# Side-chain changes in a minibinder against a Pseudoalteromonas glutaredoxin domain-containing protein

The site on this Pseudoalteromonas glutaredoxin domain-containing protein posed a mixed chemical problem. A binder had to cover both a greasy, glycine-rich helix and a neighbouring surface of aromatic rings, charges and exposed backbone.

Target sequence: MNIIKYLALFVVTLGLGWFGGTYGLQAVQNIFASQQIEKGDYALYGINEQTQVKLYTTQWCPFCKKATEYLVSRKIEFIKVDIEKNPEALKEFEALGGEVLPIILVSDGLIRGFNEAALESQLKSKNLL

Starting 63-residue minibinder: DILKILIINFLVTFYFQVLENLLDQGALRYKRKDYEYYYYLKKRVREIEIKAHIIILKKLLNQ

Here is the predicted structure of the unmutated complex.
């Protein structure tokens, strides 16, 4: 009987740790999500009424893949540009500060990297999610 | 005692999960070489976490 009890306690505390680590970090990031969104006018980068979301990527970038999967799973329309294959996209990426992939433009907001909390917050605030 | 082992299991799992998520966020670097290194490091961290959980489980079962 003690083995079953100890295995159950191990699994329960492992689960609590996993959920705490995963969703605790996410909860803190959600509280500060608006601070991670750089507000501005991104019309020069192709943002308009028909194109509210633009994603700057490379082919080898897994966080760009995660961002793409997020947008597709939520059925959000977006433009994806490859900064290694498109010199104009590279210029835009560098003008936006560069260094971090992906860069995600959502309406009047710029998000550096795949910050799911910030992305979700910006999408909801613009009625895109 | 049992309580300490369970607290350690929670803390180890919590810290490793936070660490793995931060490593994912750190792998946002533009240059491919830096990015590949972050993913190699994440794999090593996961290996260490598994070994730590095995040790904790063995200690718990010996109570």
């Amino acid at each position: 009987m003690n083995i079953i009890k100890y295995l159950a306690l191990f699994v329960v505390t492992l689960g609590l740790g996993w959920f705490g680590g995963t969703y605790g970090l996410q909860a803190v990031q959600n509280i500060f999500a608006s601070q991670q969104i750089e507000k501005g006018d991104y019309a020069l980068y192709g943002i308009n009424e028909q194109t509210q979301v633009k994603l700057y990527t490379t082919q080898w970038c897994p966080f760009c893949k995660k961002a793409t999967e997020y947008l597709v799973s939520r059925k959000i329309e977006f433009i994806k540009v490859d900064i290694e294959k498109n010199p104009e996209a590279l210029k835009e990426f560098e003008a936006l500060g560069g260094e971090v992939l992906p860069i995600i433009l959502v309406s009047d907001g710029l998000i550096r990297g795949f910050n799911e909390a910030a992305l979700e917050s910006q999408l909801k605030s613009k009625n895109l999610l | 005692d049992i309580l300490k082992i369970l607290i350690i299991n929670f803390l180890v799992t919590f810290y490793f999960q936070v660490l793995e998520n931060l490593l994912d966020q750190g792998a946002l670097r533009y240059k491919r070489k830096d990015y590949e290194y972050y993913y190699y490091l994440k794999k090593r961290v996961r290996e260490i976490e598994i070994k730590a959980h095995i040790i904790i489980l063995k200690k718990l079962l010996n109570q």

All structures and effects came from computation, and none was measured experimentally. In the starting model, the binder's first helix lay along the target's N-terminal helix, its loop met the backbone around target Leu101, and its second helix reached from target Trp60 to target Tyr6.

Each candidate was made from the best design so far, the parent sequence, and its changes were carried forward only where stated. Residues belong to the binder unless assigned to the target.

## Gln17 to Leu, Ala27 to Ile, His53 to Glu

Predicted binding worsened with Gln17 to Leu, Ala27 to Ile and His53 to Glu. In the first helix, Gln17 had hydrogen-bonded to target Trp18 and Thr22, which leucine's side chain cannot do. His53 had rested against target Phe10. The candidate could not be placed reliably, so its new contacts were unknown.

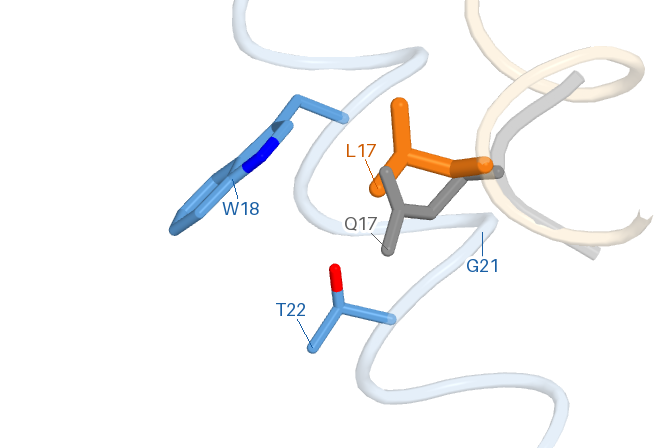
Gln17 to Leu, with the old side chain gray, the new one orange, and target Trp18, Gly21 and Thr22 blue. Only one of the repeated predictions is pictured each time, with dashes for its possible hydrogen bonds; a bond that most other predictions lack is treated as absent in the text.

## Phe10 to Asp, Gln25 to Glu, Leu28 to Glu

Phe10 to Asp, Gln25 to Glu and Leu28 to Glu yielded a binder expected to grip less firmly than the parent sequence. Phe10 had covered target Leu16 and Gly17, and loop residue Leu28 had met target Phe63, Val100 and Leu101. Burying carboxylates there was probably costly, although no trustworthy pose emerged to show it.

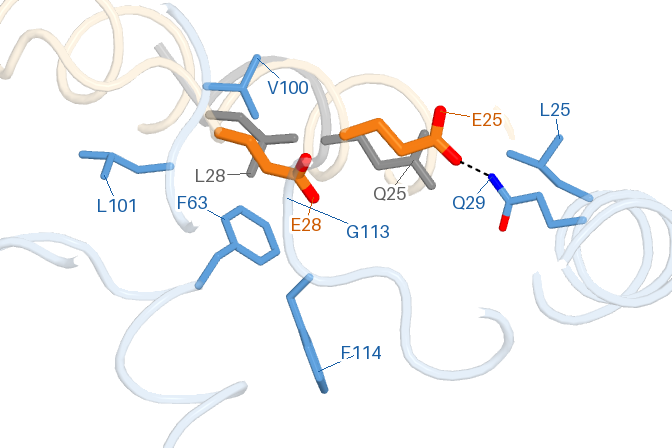
Leu28 to Glu and Gln25 to Glu near target Gln29, Phe63, Val100 and Leu101.

## Phe14 to Ile, Leu60 to Ile, Leu61 to Phe

Against the parent sequence, the variant with Phe14 to Ile, Leu60 to Ile and Leu61 to Phe ranked far higher for predicted binding. At the end of the second helix, Phe61 packed against target Ile3 and Leu7, which leucine had only grazed. Ile14 lost target Gly20 and Gly21, Ile60 kept the same partners, and Gln25 gained a hydrogen bond to the backbone of target Glu116. The ring's longer reach may have helped, but no change was isolated. All three were carried forward.

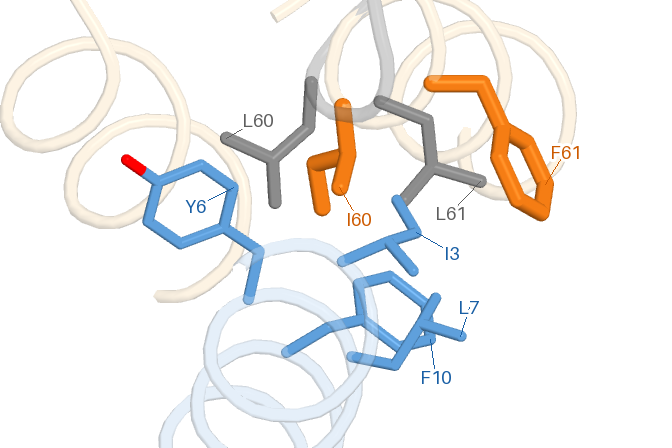
Leu60 to Ile and Leu61 to Phe beside target Ile3, Tyr6, Leu7 and Phe10.

## Ala27 to Leu, Arg29 to Lys, Leu57 to Met

Ala27 to Leu, Arg29 to Lys and Leu57 to Met were predicted to be a large setback. In the loop, Leu27 lost alanine's contact with target Val100, and Lys29, though still positive, lost the salt bridge to target Glu99. Met57 stayed on target Phe10, suggesting that the trouble lay in the loop.

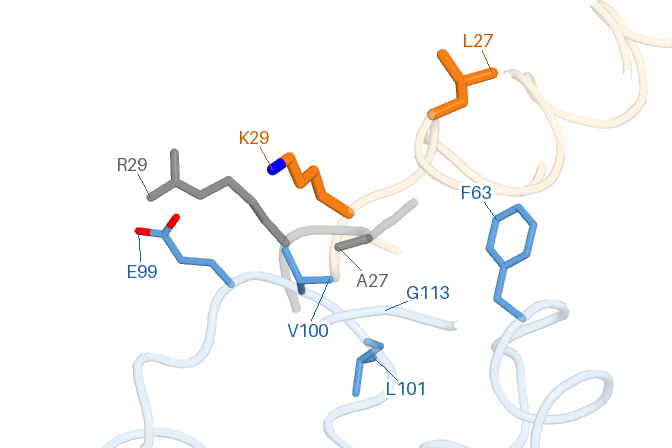
Arg29 to Lys and Ala27 to Leu near target Glu99 and Val100.

## Ile14 to Phe, Leu28 to Ile, Ile60 to Leu

Carrying Ile14 to Phe, Leu28 to Ile and Ile60 to Leu, the binder was predicted to bind better than the parent sequence. The restored Phe14 regained target Gly20 and Gly21, whose lack of side chains leaves a flat bed for a ring. Ile28 traded target Phe63 for target Trp60 and Cys61, keeping its backbone hydrogen bond to target Leu101. Leu60 changed no partners. The contributions could not be separated, and this candidate became the parent sequence.

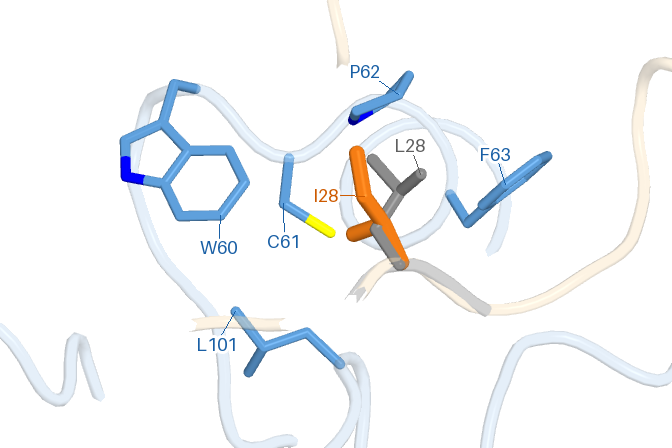
Leu28 to Ile among target Trp60, Cys61, Pro62, Phe63 and Leu101.

## Asn9 to His, Asn21 to Lys, Tyr39 to Glu

Computed binding worsened with Asn9 to His, Asn21 to Lys and Tyr39 to Glu. His9 kept a hydrogen bond to target Thr13 but lost the one to the backbone of target Phe10, and Glu39 largely left target Pro62. These losses may have outweighed Lys21's new packing against target Thr22 and Leu25.

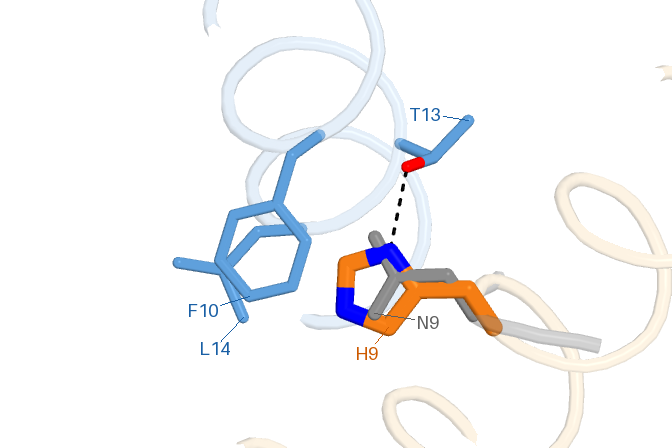
Asn9 to His beside target Phe10, Thr13 and Leu14.

## Phe10 to Leu, Tyr30 to Glu, Leu57 to Val

Phe10 to Leu, Tyr30 to Glu and Leu57 to Val yielded a far weaker modelled grip. The loop's Tyr30 had nestled among target Thr58, Trp60, Ile83, Glu84, Phe93 and Leu101. Glutamate, probably ill-suited to this largely nonpolar pocket, lost that packing and the backbone hydrogen bond to target Glu99. Leu10 also lost target Gly17, while Val57 kept target Phe10.

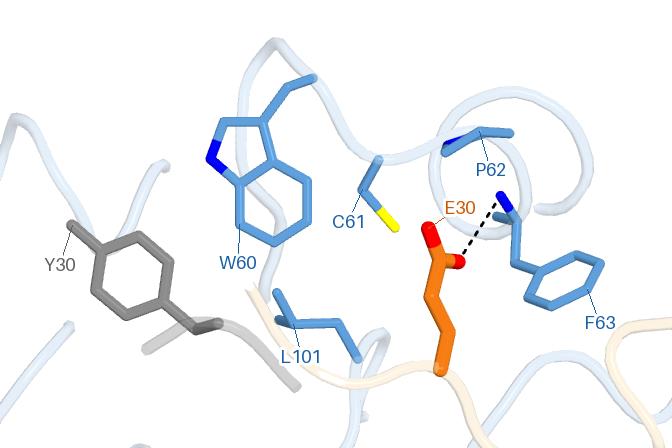
Tyr30 to Glu near target Trp60 and Leu101, with the old binder laid onto the new pose.

## Tyr35 to Ala, Phe61 to Ile, Gln63 to Met

The variant with Tyr35 to Ala, Phe61 to Ile and Gln63 to Met ranked below the parent sequence for predicted binding. Ala35 kept target Trp60 but no longer reached target Pro62. Ile61 exchanged target Tyr6 for target Leu7, and Met63 only brushed that tyrosine. Thinner packing at both ends of the second helix was a plausible cause.

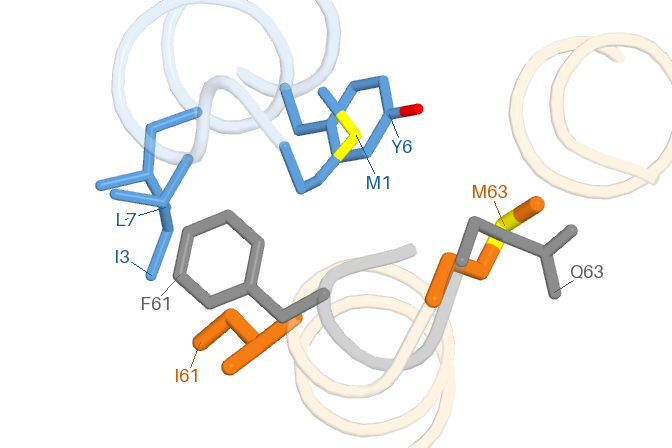
Phe61 to Ile and Gln63 to Met beside target Ile3, Tyr6 and Leu7.

## Phe10 to Val, Leu22 to Asn, Tyr38 to Met

Phe10 to Val, Leu22 to Asn and Tyr38 to Met amounted to a large predicted setback. Val10 touched target Thr13 instead of target Leu16 and Gly17, Asn22 released target Leu25, and Met38 left target Pro62 and Phe63. Both helices thus gave up nonpolar packing, which probably contributed.

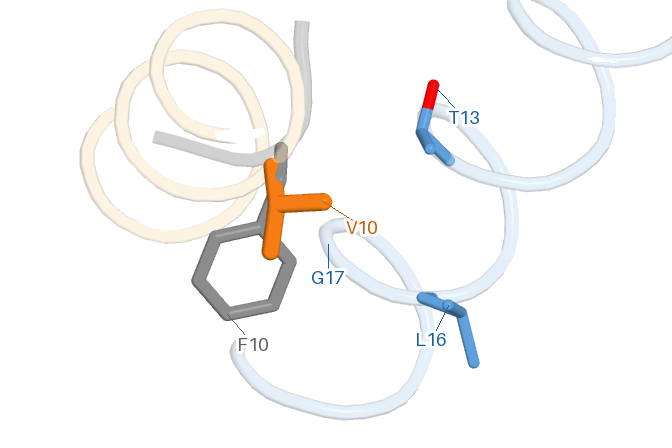
Phe10 to Val near target Thr13, Leu16 and Gly17.

## Phe16 to Tyr, Arg29 to Pro, Phe61 to Ile

With Phe16 to Tyr, Arg29 to Pro and Phe61 to Ile, the binder was expected to bind far worse. Position 16 had no stable contact in either form, and Ile61 lost the ring's packing against target Ile3 and Tyr6. Pro29 remained marginal but may have strained the loop, since Asp24 lost its salt bridge to target Lys66 and Gln25 its hydrogen bond to target Gln29.

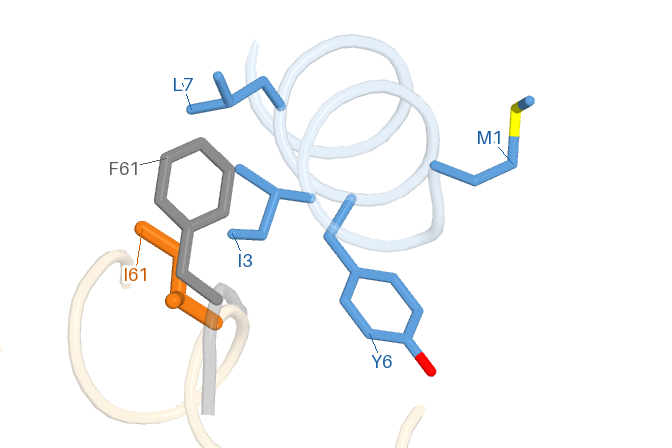
Phe61 to Ile beside target Met1, Ile3, Tyr6 and Leu7.

## Phe10 to Trp, Val18 to Arg, Arg29 to Met

Predicted binding fell sharply with Phe10 to Trp, Val18 to Arg and Arg29 to Met. Trp10 kept the same partners, and Met29 stayed peripheral. Arg18 hydrogen-bonded to the backbone of target Gly21 and reached target Leu25, but Leu22 lost that leucine and Gln25 its bond to target Gln29. The long arginine may have displaced its neighbours.

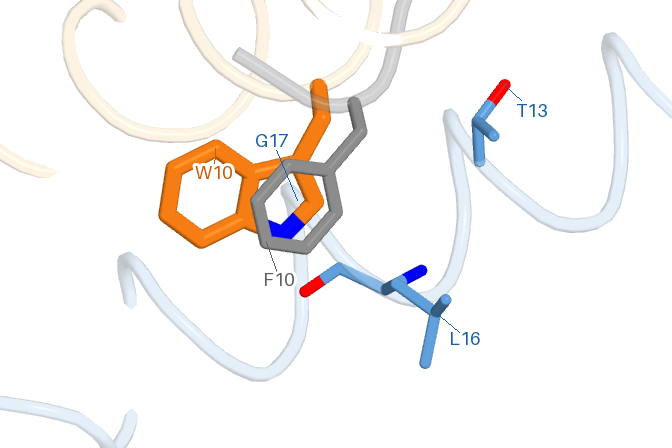
Phe10 to Trp near target Thr13, Leu16 and Gly17.

## Thr13 to Trp, Gln17 to Leu, Gln63 to Leu

Thr13 to Trp, Gln17 to Leu and Gln63 to Leu yielded a binder predicted to hold far less firmly. Thr13 had fitted against target Leu14, Gly17 and Trp18, where tryptophan was probably too bulky, and Leu17 lacked glutamine's hydrogen-bonding amide. The pose was too uncertain to confirm either explanation.

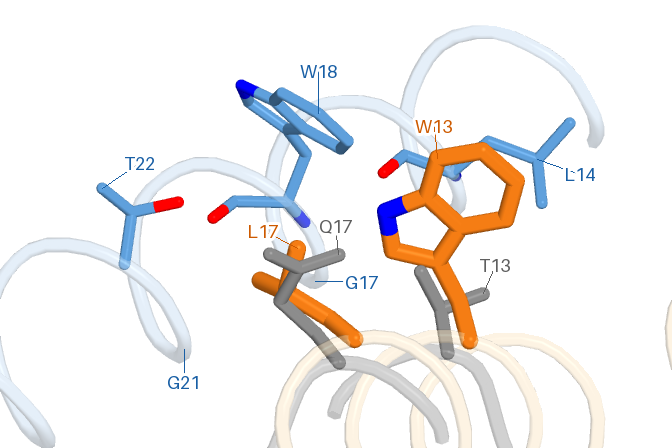
Gln17 to Leu and Thr13 to Trp along target Gly17, Trp18 and Thr22.

## Asp24 to Tyr, Tyr35 to Ile, Ile56 to Met

Benchmarked against the parent sequence, the variant with Asp24 to Tyr, Tyr35 to Ile and Ile56 to Met ranked lower for computed binding. At the end of the first helix, Tyr24 replaced the salt bridge to target Lys66 with a backbone hydrogen bond and reached target Phe114, perhaps a poor trade. Ile35 lost target Trp60, while Met56 kept target Phe10.

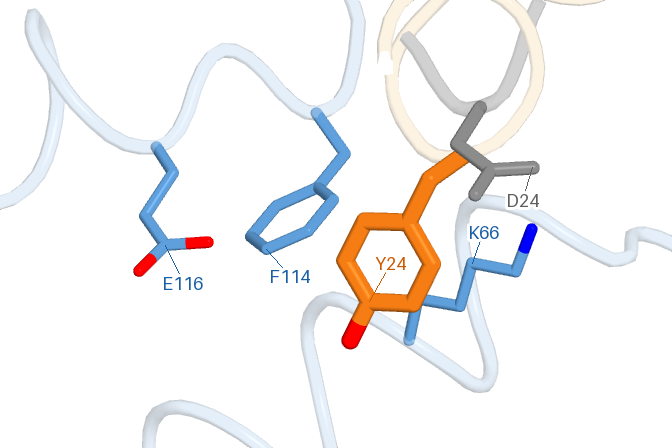
Asp24 to Tyr near target Lys66, Phe114 and Glu116.

## Gln25 to Leu, Gly26 to Ile, Leu60 to Val

Gln25 to Leu, Gly26 to Ile and Leu60 to Val were a major setback in the model. Leu25 lost hydrogen bonds to target Gln29 and Glu116, and Ile26 lost the backbone pairing with target Phe114. Glycine may have allowed a turn that branched isoleucine resisted. Val60 retained its partners.

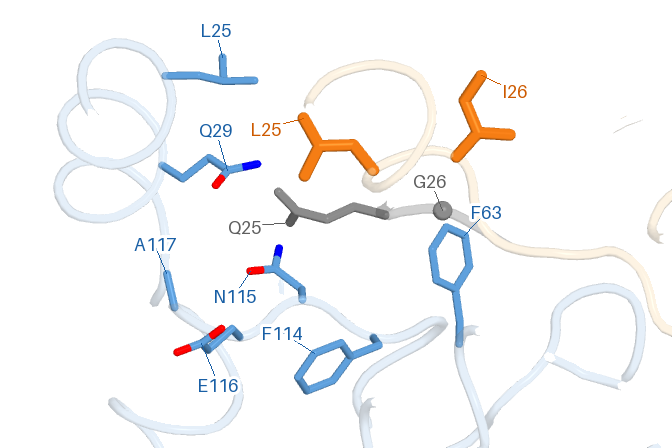
Gln25 to Leu and Gly26 to Ile near target Gln29, Phe114 and Glu116.

## Asn21 to Asp, Arg29 to Tyr, Tyr38 to Leu

Carrying Asn21 to Asp, Arg29 to Tyr and Tyr38 to Leu, the binder was predicted to bind much worse. Asp21 and Tyr29 settled against target Leu25 and Val100, respectively, but Leu38 lost target Pro62 and Phe63. Gln17's bond to target Thr22 and Asp24's salt bridge also disappeared, and the new packing apparently did not compensate.

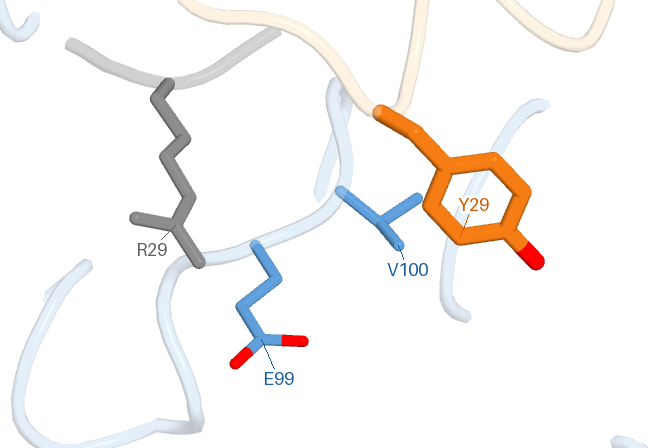
Arg29 to Tyr near target Glu99 and Val100, with the old binder laid onto the new pose.

## Gln17 to Asn, Asn21 to Lys, Asp24 to Ser

Modelled binding worsened with Gln17 to Asn, Asn21 to Lys and Asp24 to Ser. The shorter Asn17 still hydrogen-bonded to target Trp18 and Thr22 but lost packing against target Gly21 and Thr22. Ser24 gave up the salt bridge to target Lys66. A new bridge from Lys21 to target Glu116 seemed insufficient to offset these losses.

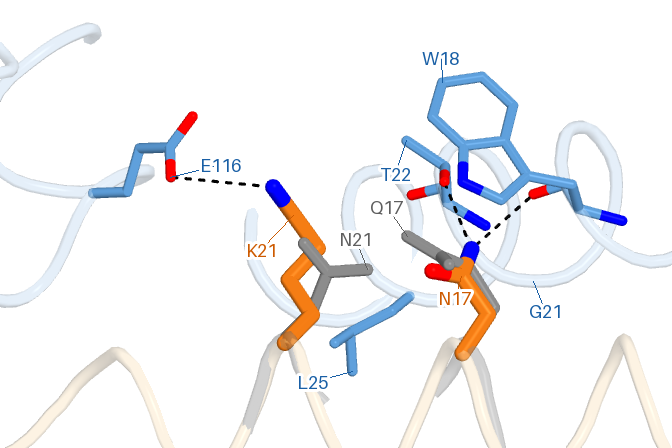
Gln17 to Asn and Asn21 to Lys near target Trp18, Thr22, Leu25 and Glu116.

## Thr13 to His, Gln17 to Leu, Tyr30 to Phe

Thr13 to His, Gln17 to Leu and Tyr30 to Phe yielded a much looser predicted grip. Histidine may have crowded target Gly17, Leu17 again removed the amide, and Phe30 lacked tyrosine's hydroxyl. Without a dependable pose, the contacts could not show which mattered.

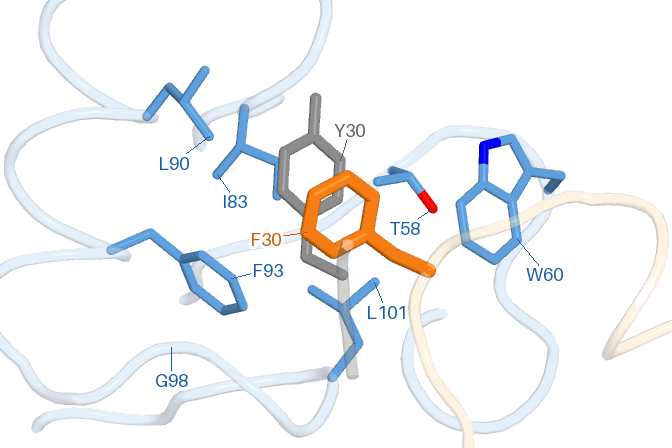
Tyr30 to Phe among target Thr58, Trp60, Ile83, Phe93 and Leu101.

## Ala27 to Ile, Arg29 to Gln, Phe61 to Ile

The variant with Ala27 to Ile, Arg29 to Gln and Phe61 to Ile ranked far below the parent sequence for predicted binding. Ile27 lost target Val100, Ile61 lost target Ile3 and Tyr6, and Gln29 remained marginal. Gln25 also left target Phe114 and Glu116, suggesting that the loop had shifted.

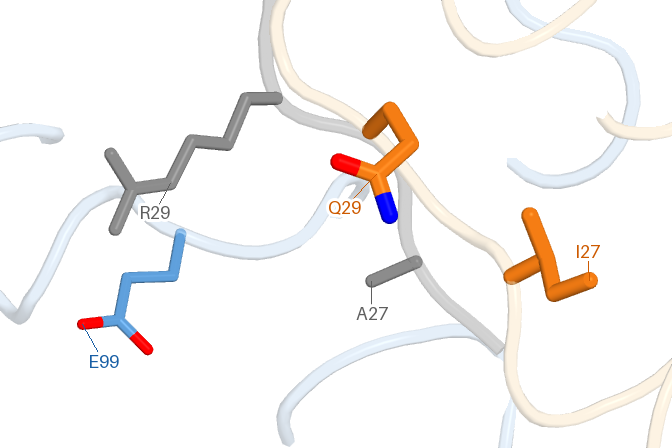
Ala27 to Ile and Arg29 to Gln near target Glu99, with the old binder laid onto the new pose.

## The design with Leu28 to Ile and Leu61 to Phe

The fifth candidate was the best overall. It differed from the start only by Leu28 to Ile and Leu61 to Phe, yet ranked far higher for predicted binding, with a confidently modelled interface.

Final sequence: DILKILIINFLVTFYFQVLENLLDQGAIRYKRKDYEYYYYLKKRVREIEIKAHIIILKKLFNQ

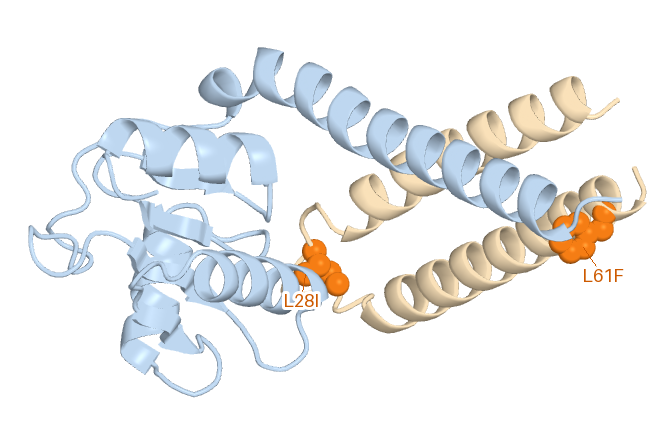
The final complex, with the target pale blue, the binder pale orange, and the changed side chains Ile28 and Phe61 as orange spheres.

## What the predictions favored for this target

Because changes came in groups, the preferences at single positions remained inferences. Along the target's glycine-rich helix, the predictions favored flat rings at binder positions 10 and 14, a compact Thr13, nonpolar Leu22, and hydrogen-bonding amides at positions 9 and 17. Acidic Asp24 complemented target Lys66.

In the loop, they favored polar Gln25, small Gly26 and Ala27, nonpolar Ile28 and pocket-filling Tyr30, with backbone hydrogen bonds to target Phe114, Leu101 and Glu99. In the second helix, they favored tyrosines at positions 35, 38 and 39 around target Pro62, nonpolar residues over target Phe10, and Phe61 against target Ile3 and Tyr6.

The predictions argued against acids at nonpolar contacts, added bulk at positions 13, 18, 26 and 27, and smaller replacements for the rings at positions 10, 35, 38 and 61. They also disfavored leucine at position 17, since every candidate carrying it lacked a reliable pose.